# Antibody mutants against a Caudoviricetes DNA binding protein

The target is a DNA binding protein from unclassified Caudoviricetes: MTGVNLRLIVAISGKKEVLQEMALMTIEDMKKRFGVDQKTIYNWRKHRGMPFIKIGKEIYFREESIQQWLEQKEKVAK

The starting antibody Fv, with each chain numbered sequentially: VH: EVQLVQSGAEVKKPGASVKVSCKASGYTFLMYALHWVRQAPGQGLEWIGGIIIANGKAIYRRKFQGRVTMTADTSTSTVYMELSSLRSEDTAVYYCARTGNTGWAYWGQGTLVTVSS VL: DVQVTQSPSSLSASVGDRVTITCRSSQSVLYSSGTNDLSWYLHKPGKAPQLLIYEISKRASGVPDRFSGSGSGTDFTLTISSLQPEDFATYYCMQSDLMRATFGQGTKVEIK

Folding the sequences together gives this model.
Amino acid sequence: MTGVNLRLIVAISGKKEVLQEMALMTIEDMKKRFGVDQKTIYNWRKHRGMPFIKIGKEIYFREESIQQWLEQKEKVAK
Amino acid sequence: EVQLVQSGAEVKKPGASVKVSCKASGYTFLMYALHWVRQAPGQGLEWIGGIIIANGKAIYRRKFQGRVTMTADTSTSTVYMELSSLRSEDTAVYYCARTGNTGWAYWGQGTLVTVSS
Amino acid sequence: DVQVTQSPSSLSASVGDRVTITCRSSQSVLYSSGTNDLSWYLHKPGKAPQLLIYEISKRASGVPDRFSGSGSGTDFTLTISSLQPEDFATYYCMQSDLMRATFGQGTKVEIK
Repeated sequence: MTGVNLRLIVAISGKKEVLQEMALMTIEDMKKRFGVDQKTIYNWRKHRGMPFIKIGKEIYFREESIQQWLEQKEKVAK
Repeated sequence: EVQLVQSGAEVKKPGASVKVSCKASGYTFLMYALHWVRQAPGQGLEWIGGIIIANGKAIYRRKFQGRVTMTADTSTSTVYMELSSLRSEDTAVYYCARTGNTGWAYWGQGTLVTVSS
Repeated sequence: DVQVTQSPSSLSASVGDRVTITCRSSQSVLYSSGTNDLSWYLHKPGKAPQLLIYEISKRASGVPDRFSGSGSGTDFTLTISSLQPEDFATYYCMQSDLMRATFGQGTKVEIK
């Protein structure tokens, strides 16, 4: 099992329903996927606009947000 | 579905170069690294190097430093490994493999490179 | 620079046997950051390597539970609890960090 699942729950017609289940990546997942160290992930987050989600003290990443961020980086991998 | 499809077999003479390709599909290419591993006849698996797709940085096993170059073409989702100054001991099957948070689960089918005079 | 040594280099076994393969790494997995790993692969001639175990003891998707990994520090073990006909292959441990990797020499498991 990898990542963390976050369920978005809302009330519809008096019932709770799961509208979205989010598979979130941890910092460790990001390091292992990209092949980079924690300093690189920190630099991307702090200085290159990499999107993240903070829940309490924990940092998570949505795969779709990271994909969008990468597509906007014209110099990546060239 | 994740796939890594490699270029076909090559026959080369000593001193030549070879460039093997690995085309990725079924996942976000920029979010992973790719590694190259080879197996010579009668030998074990040998790591050659890897490339971080997001920034194009490659890291090579010291044994291959100076003879190997790994590059990526994001427009075709393809990684290349070029090995120069070929010797007979470079005869091997070459594999690409993708990183992941659950190990290296995805591998290309292998490319036989034969170096003979 | 990391050295990885497997034992034995080969073994003969029968279907149903318990098989144990050991791996020793010159770099401790426990004392490194969370990016260091010890994994196990199965390799058959003409096929790509197949991941069996990652993070010392976690089975990869689709890997039968007869395969188990254990160990700590520099010493690690792959165990096949009841060998099946499809398990005759060469097994490799691999130590890896952020980008670098080192395979053991391999252990060939042959039919007796």

All structures and binding effects here are computed predictions, and none has been measured.

## The heavy loops and their light-chain neighbours

Q: Is the heavy Tyr32Met + heavy Ala54Phe mutant predicted to bind better than the start?

A: No, it is predicted to be far worse, so the start remains the incumbent. Heavy Tyr32 hydrogen-bonds to target Arg33, and heavy Ala54 rests against target Phe34 and Trp44. The mutant cannot be placed reliably, so a lost bond or crowding by phenylalanine are only possible explanations.

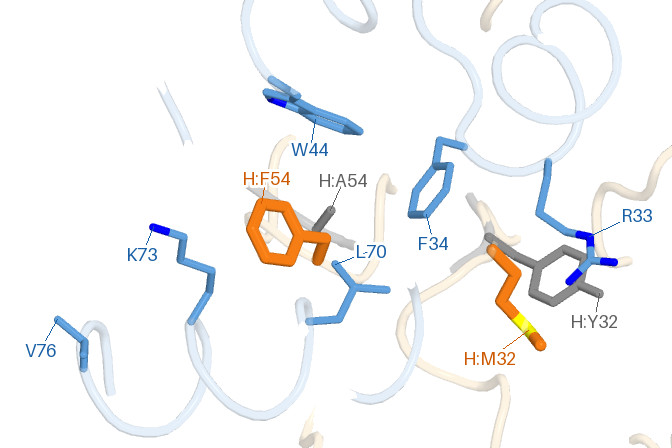
Heavy Tyr32Met + heavy Ala54Phe near target Arg33, Phe34 and Trp44, with old side chains gray, new ones orange and target residues blue. In every panel, a dashed line is a polar contact in that particular model; the text goes by what most predictions agree on, which may be fewer bonds.

Q: True or false: heavy Thr102Glu + light Tyr31Lys would boost predicted affinity.

A: True, predicted affinity rises, and this mutant becomes the incumbent. Heavy 102 touches target Thr2 before and after, while light 31 has no lasting contact either way. Both mutations add charge, but the contacts do not explain the gain.

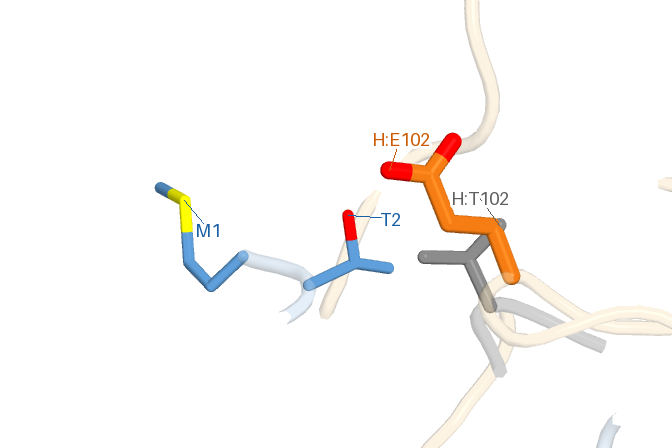
Heavy Thr102Glu beside target Met1 and Thr2.

Q: Is heavy Met31Tyr + heavy Asn101Ser a predicted gain-of-affinity pair?

A: No, it sharply reduces modelled affinity and leaves no dependable pose. In the incumbent, heavy Met31 nestles among target Met25, Phe34, Ile66 and Leu70, and heavy Asn101 meets target Asp29. That hydrophobic patch may suit flexible methionine better than a rigid ring, though the two effects cannot be separated.

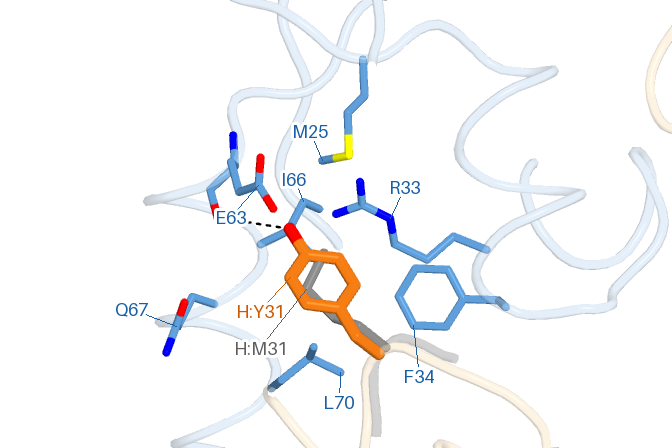
Heavy Met31Tyr among target Met25, Phe34, Ile66 and Leu70.

Q: If we make heavy Glu102Ile + light Glu55Leu, do we lose predicted affinity?

A: Yes, it is predicted to fall. Heavy 102 lets go of target Thr2, and light 55 loses its salt bridge to target Lys32, which gains a hydrogen bond from the light Gly34 backbone. Removing negative charge near this lysine may be the cost.

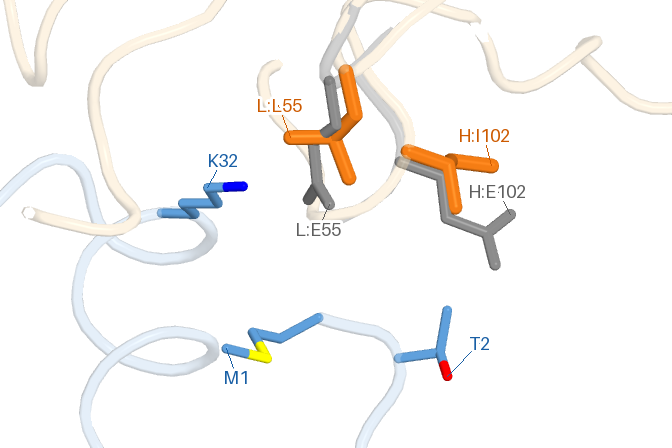
Heavy Glu102Ile + light Glu55Leu with target Met1, Thr2 and Lys32.

## The backbone at target Arg33

Q: Say we engineer heavy Ala33Thr into the binder. Gain, loss, or no real change in predicted binding?

A: A large predicted loss. Heavy Ala33 and target Arg33 share a backbone-to-backbone hydrogen bond, which holds the chains close. The mutant's placement is uncertain, but branched threonine plausibly obstructs that approach.

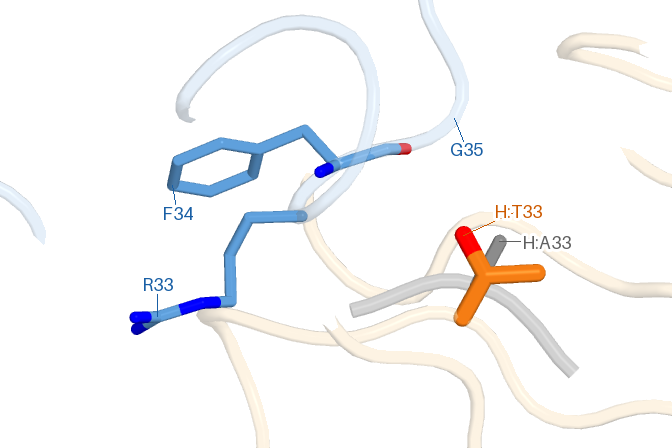
Heavy Ala33Thr next to target Arg33, Phe34 and Gly35.

Q: Is the heavy Ala33Trp mutant predicted to be the better binder?

A: No, it is predicted to be much worse, again without a trustworthy pose. Tryptophan has the same backbone groups as alanine for bonding to target Arg33, so lack of room for its side chain is the likely problem.

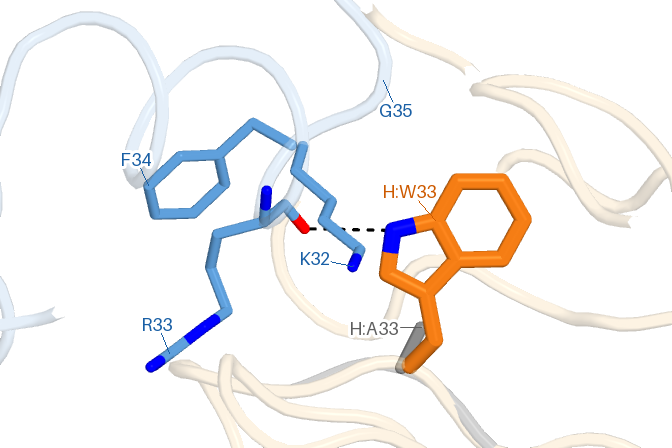
Heavy Ala33Trp near target Arg33 and Phe34, with the old binder laid onto the new pose.

## Around the central patch

Q: True or false: heavy Thr28Val + heavy Ala54Gly would raise modelled affinity.

A: False; modelled affinity goes down. Heavy Val28 sits against target Gln67, which the threonine only grazes here, but heavy Gly54 gives up the packing against target Phe34 and Trp44. Losing alanine's methyl group may explain the drop.

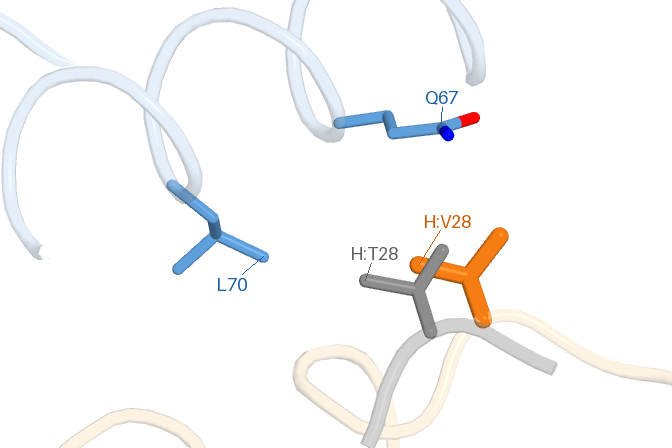
Heavy Thr28Val beside target Gln67 and Leu70.

Q: Is heavy Glu102Asn + light Glu55Trp expected to be a gain-of-affinity change?

A: No, expected affinity drops steeply. The incumbent's glutamates contact target Thr2 and Lys32, respectively, while the mutant has no reliable binding geometry. The same two charges are removed as before, and tryptophan's bulk may add a penalty.

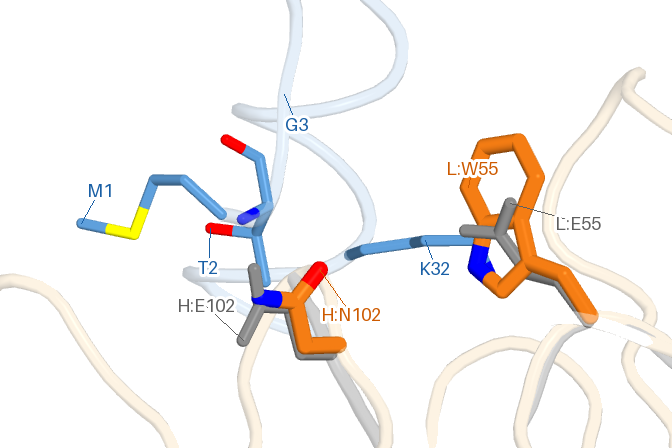
Heavy Glu102Asn + light Glu55Trp around target Thr2 and Lys32.

Q: If we make heavy Asn55Glu, does predicted affinity suffer?

A: No, we gain predicted affinity, and the mutant becomes the incumbent. The asparagine has no steady partner, whereas glutamate forms a salt bridge with target Arg48 and both touches and hydrogen-bonds to target Trp44. Its added reach and negative charge appear to suit this pair.

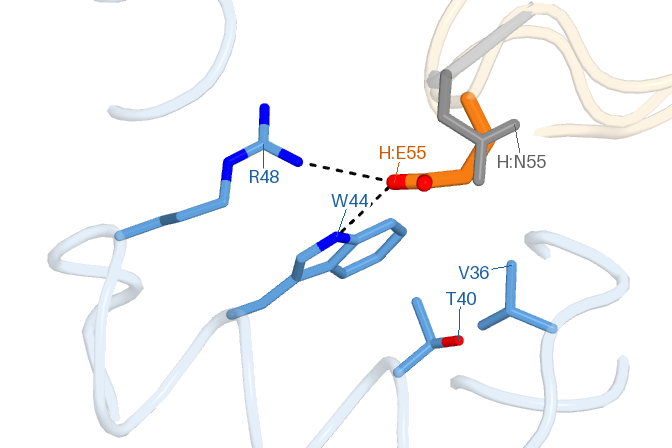
Heavy Asn55Glu with target Trp44 and Arg48.

## Heavy CDR3 and CDR2

Q: Say we introduce heavy Thr99Ala + light Glu55Asp. Gain, loss, or no real change in computed binding?

A: A computed gain, and both mutations join the incumbent. Heavy 99 loses its hydrogen bond to the target Arg33 backbone, and light 55 stays acidic but loses its salt bridge to target Lys32. Meanwhile, heavy Asn101 gains hydrogen bonds to target Asp29 and Arg33 and packing against target Lys32. The loop may settle better, though neither mutation can be credited alone.

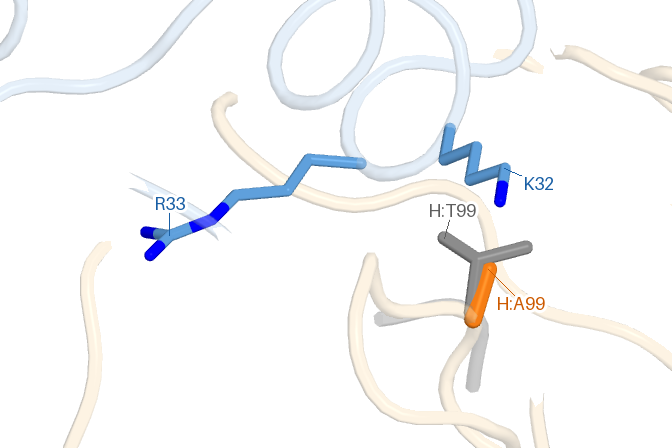
Heavy Thr99Ala beside target Lys32 and Arg33.

Q: Is the heavy Asn101Phe mutant predicted to outbind the incumbent?

A: No, it is predicted to be comparable, and the incumbent stays. The ring gives up asparagine's hydrogen bonds to target Thr2, Asp29 and Arg33 and lies against target Glu28, Asp29 and Lys32. Its packing may offset the lost bonds.

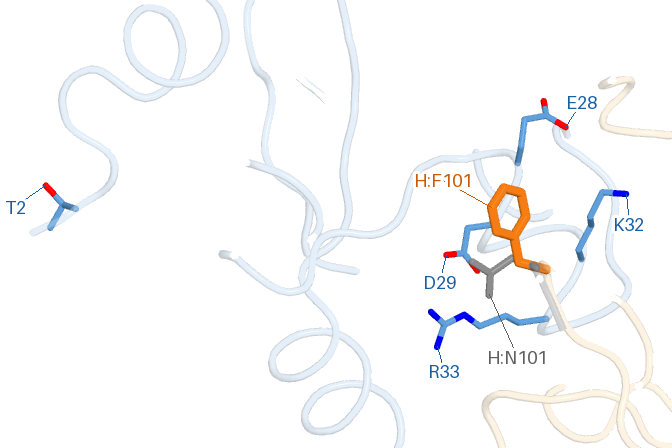
Heavy Asn101Phe near target Glu28, Asp29 and Lys32.

Q: True or false: heavy Ala54Ile + heavy Glu55Leu would strengthen predicted binding.

A: False; predicted affinity declines. Heavy Ile54 still meets target Phe34 and Trp44, but heavy Leu55 cannot keep the salt bridge to target Arg48 or the hydrogen bond to target Trp44. Those losses are the likelier cause, although isoleucine's bulk may contribute.

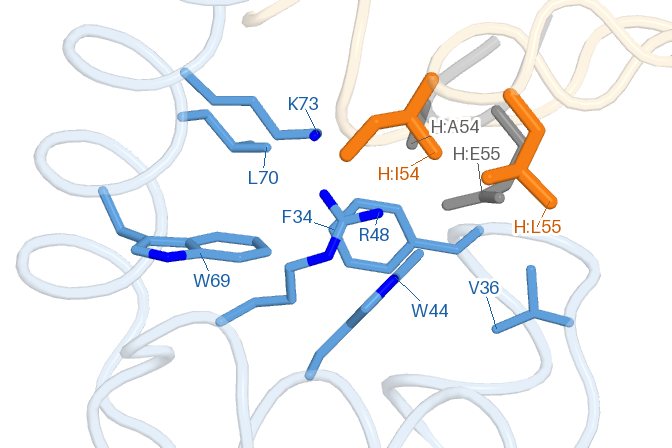
Heavy Ala54Ile + heavy Glu55Leu with target Phe34, Trp44 and Arg48.

Q: Is heavy Tyr32Glu + heavy Gly100Gln a gain-of-affinity pair in the predictions?

A: No, predicted affinity is greatly reduced, and no convincing pose emerges. In the incumbent, heavy Tyr32 lies against target Arg33 and hydrogen-bonds to it, while heavy Gly100 skims target Lys32 and Arg33. Removing the ring or adding a side chain at the glycine could disturb this fit.

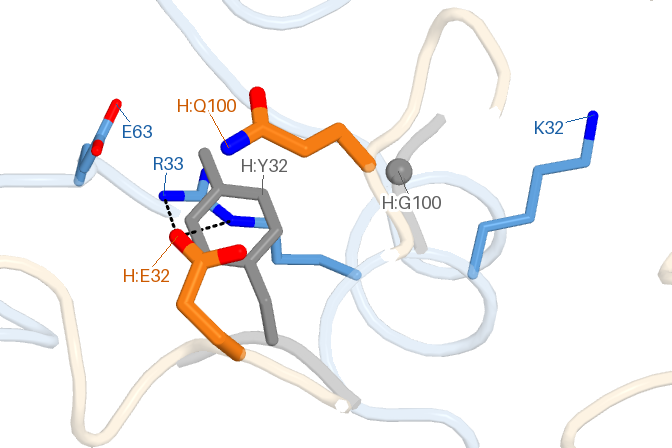
Heavy Tyr32Glu + heavy Gly100Gln near target Lys32, Arg33 and Glu63.

Q: If we make heavy Glu55Asp + heavy Gly100Gln, do we lose modelled affinity?

A: Yes, modelled affinity falls a long way. Heavy Asp55 keeps the salt bridge to target Arg48 but not the hydrogen bond to target Trp44. Heavy Gln100 finds no stable partner, and heavy Tyr32 and Ala33 lose their hydrogen bonds to target Arg33. Two poor mutants now share this glutamine, which suggests that it disrupts the fit, though it is not tested alone.

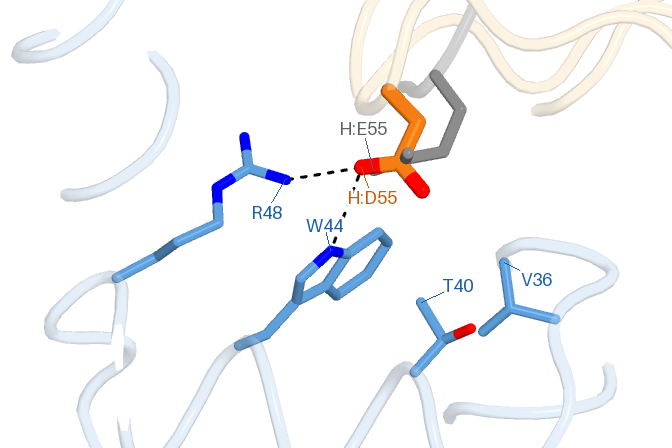
Heavy Glu55Asp beside target Trp44 and Arg48.

Q: Say we build in heavy Thr28Ser + heavy Ile52Ala. Gain, loss, or no real change in expected binding?

A: An expected loss. Heavy 28 still touches target Gln67 but no longer hydrogen-bonds to it, and heavy 52 keeps target Gly35 but loses target Val36. Heavy Glu55 also shifts from target Trp44 toward target Val36 and Thr40, so isoleucine may help position its loop.

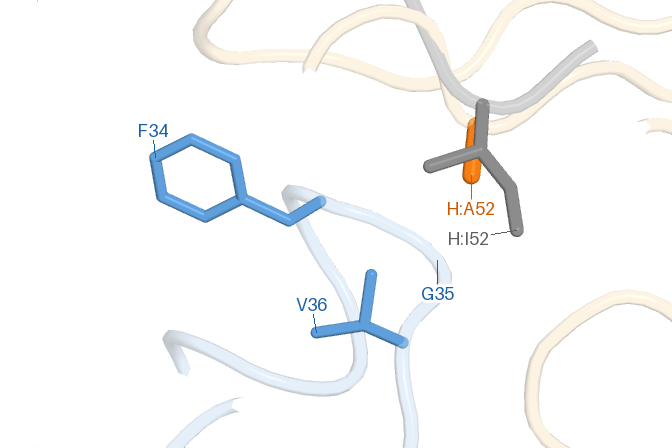
Heavy Ile52Ala near target Phe34, Gly35 and Val36.

Q: Is the heavy Asn101Trp + light Leu98Gln mutant predicted to be the better binder?

A: No, it is predicted to be far worse. Heavy Trp101 contacts target Thr2, Asp29 and Lys32 without asparagine's hydrogen bonds, and heavy Glu102 loses target Thr2. Light Leu98 rests on target Val36 and Asp37, whereas glutamine only brushes the latter. Either mutation could be responsible.

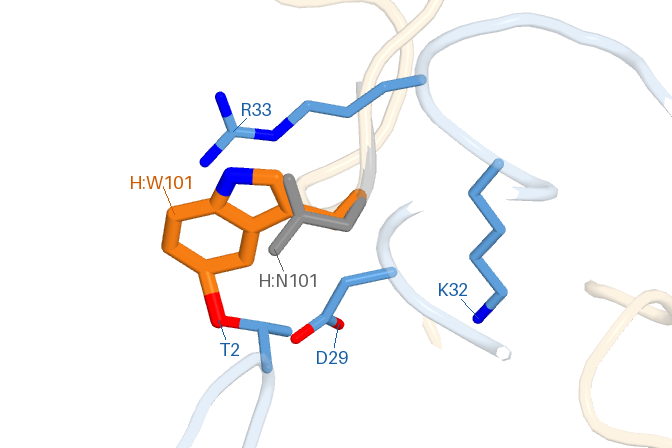
Heavy Asn101Trp with target Thr2, Asp29 and Lys32.

Q: True or false: heavy Asn101Tyr would boost computed affinity.

A: False; computed affinity stays about level, and the incumbent is kept. Tyrosine trades asparagine's hydrogen bonds for packing across target Thr2, Glu28, Asp29 and Lys32. As with phenylalanine, the exchange seems roughly even.

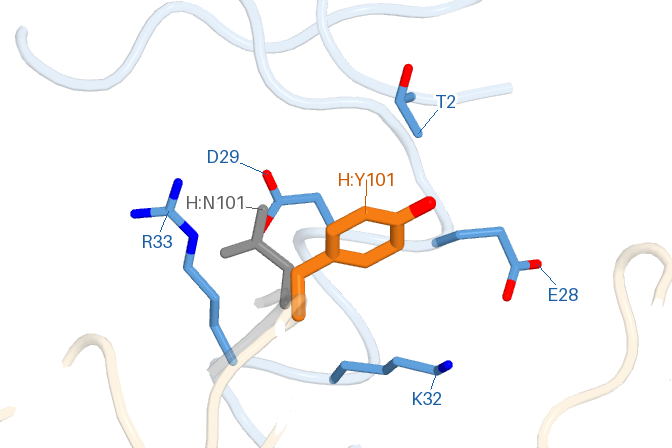
Heavy Asn101Tyr among target Thr2, Glu28, Asp29 and Lys32.

## The whole interface

The best design carries heavy Asn55Glu + heavy Thr99Ala + heavy Thr102Glu + light Tyr31Lys + light Glu55Asp. It is predicted to bind far better than the start, with moderate confidence in its modelled interface.

Its sequence is: VH: EVQLVQSGAEVKKPGASVKVSCKASGYTFLMYALHWVRQAPGQGLEWIGGIIIAEGKAIYRRKFQGRVTMTADTSTSTVYMELSSLRSEDTAVYYCARAGNEGWAYWGQGTLVTVSS VL: DVQVTQSPSSLSASVGDRVTITCRSSQSVLKSSGTNDLSWYLHKPGKAPQLLIYDISKRASGVPDRFSGSGSGTDFTLTISSLQPEDFATYYCMQSDLMRATFGQGTKVEIK

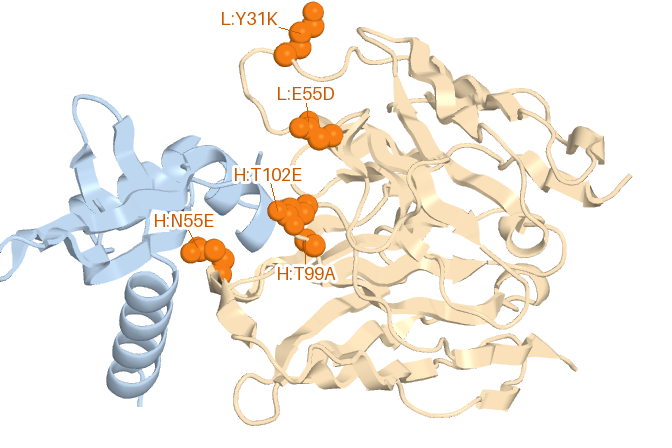
The final complex, with the target pale blue, the binder pale orange and side chains that differ from the start as orange spheres.

The predictions favor a close fit around target Arg33 and Phe34: flexible, hydrophobic methionine at heavy 31, tyrosine at heavy 32, alanine at heavy 33 and 54, and glycine at heavy 100. They also favor keeping heavy Ile52 and light Leu98 against target Gly35 to Asp37, and heavy Thr28 at target Gln67. Among these positions, only heavy 33 is tested alone, so the other preferences are less certain.

The clearest predicted gain comes from glutamate at heavy 55, facing target Trp44 and Arg48. Paired mutants also point toward acidic residues at heavy 102 and light 55, although a direct salt bridge to target Lys32 is dispensable. Heavy 99 accepts alanine, and heavy 101 does about equally well with asparagine, phenylalanine or tyrosine.

The predictions argue against enlarging heavy Ala33 and, more tentatively, against enlarging heavy Gly100, trimming the hydrophobic contacts, or replacing the acidic side chains with nonpolar ones.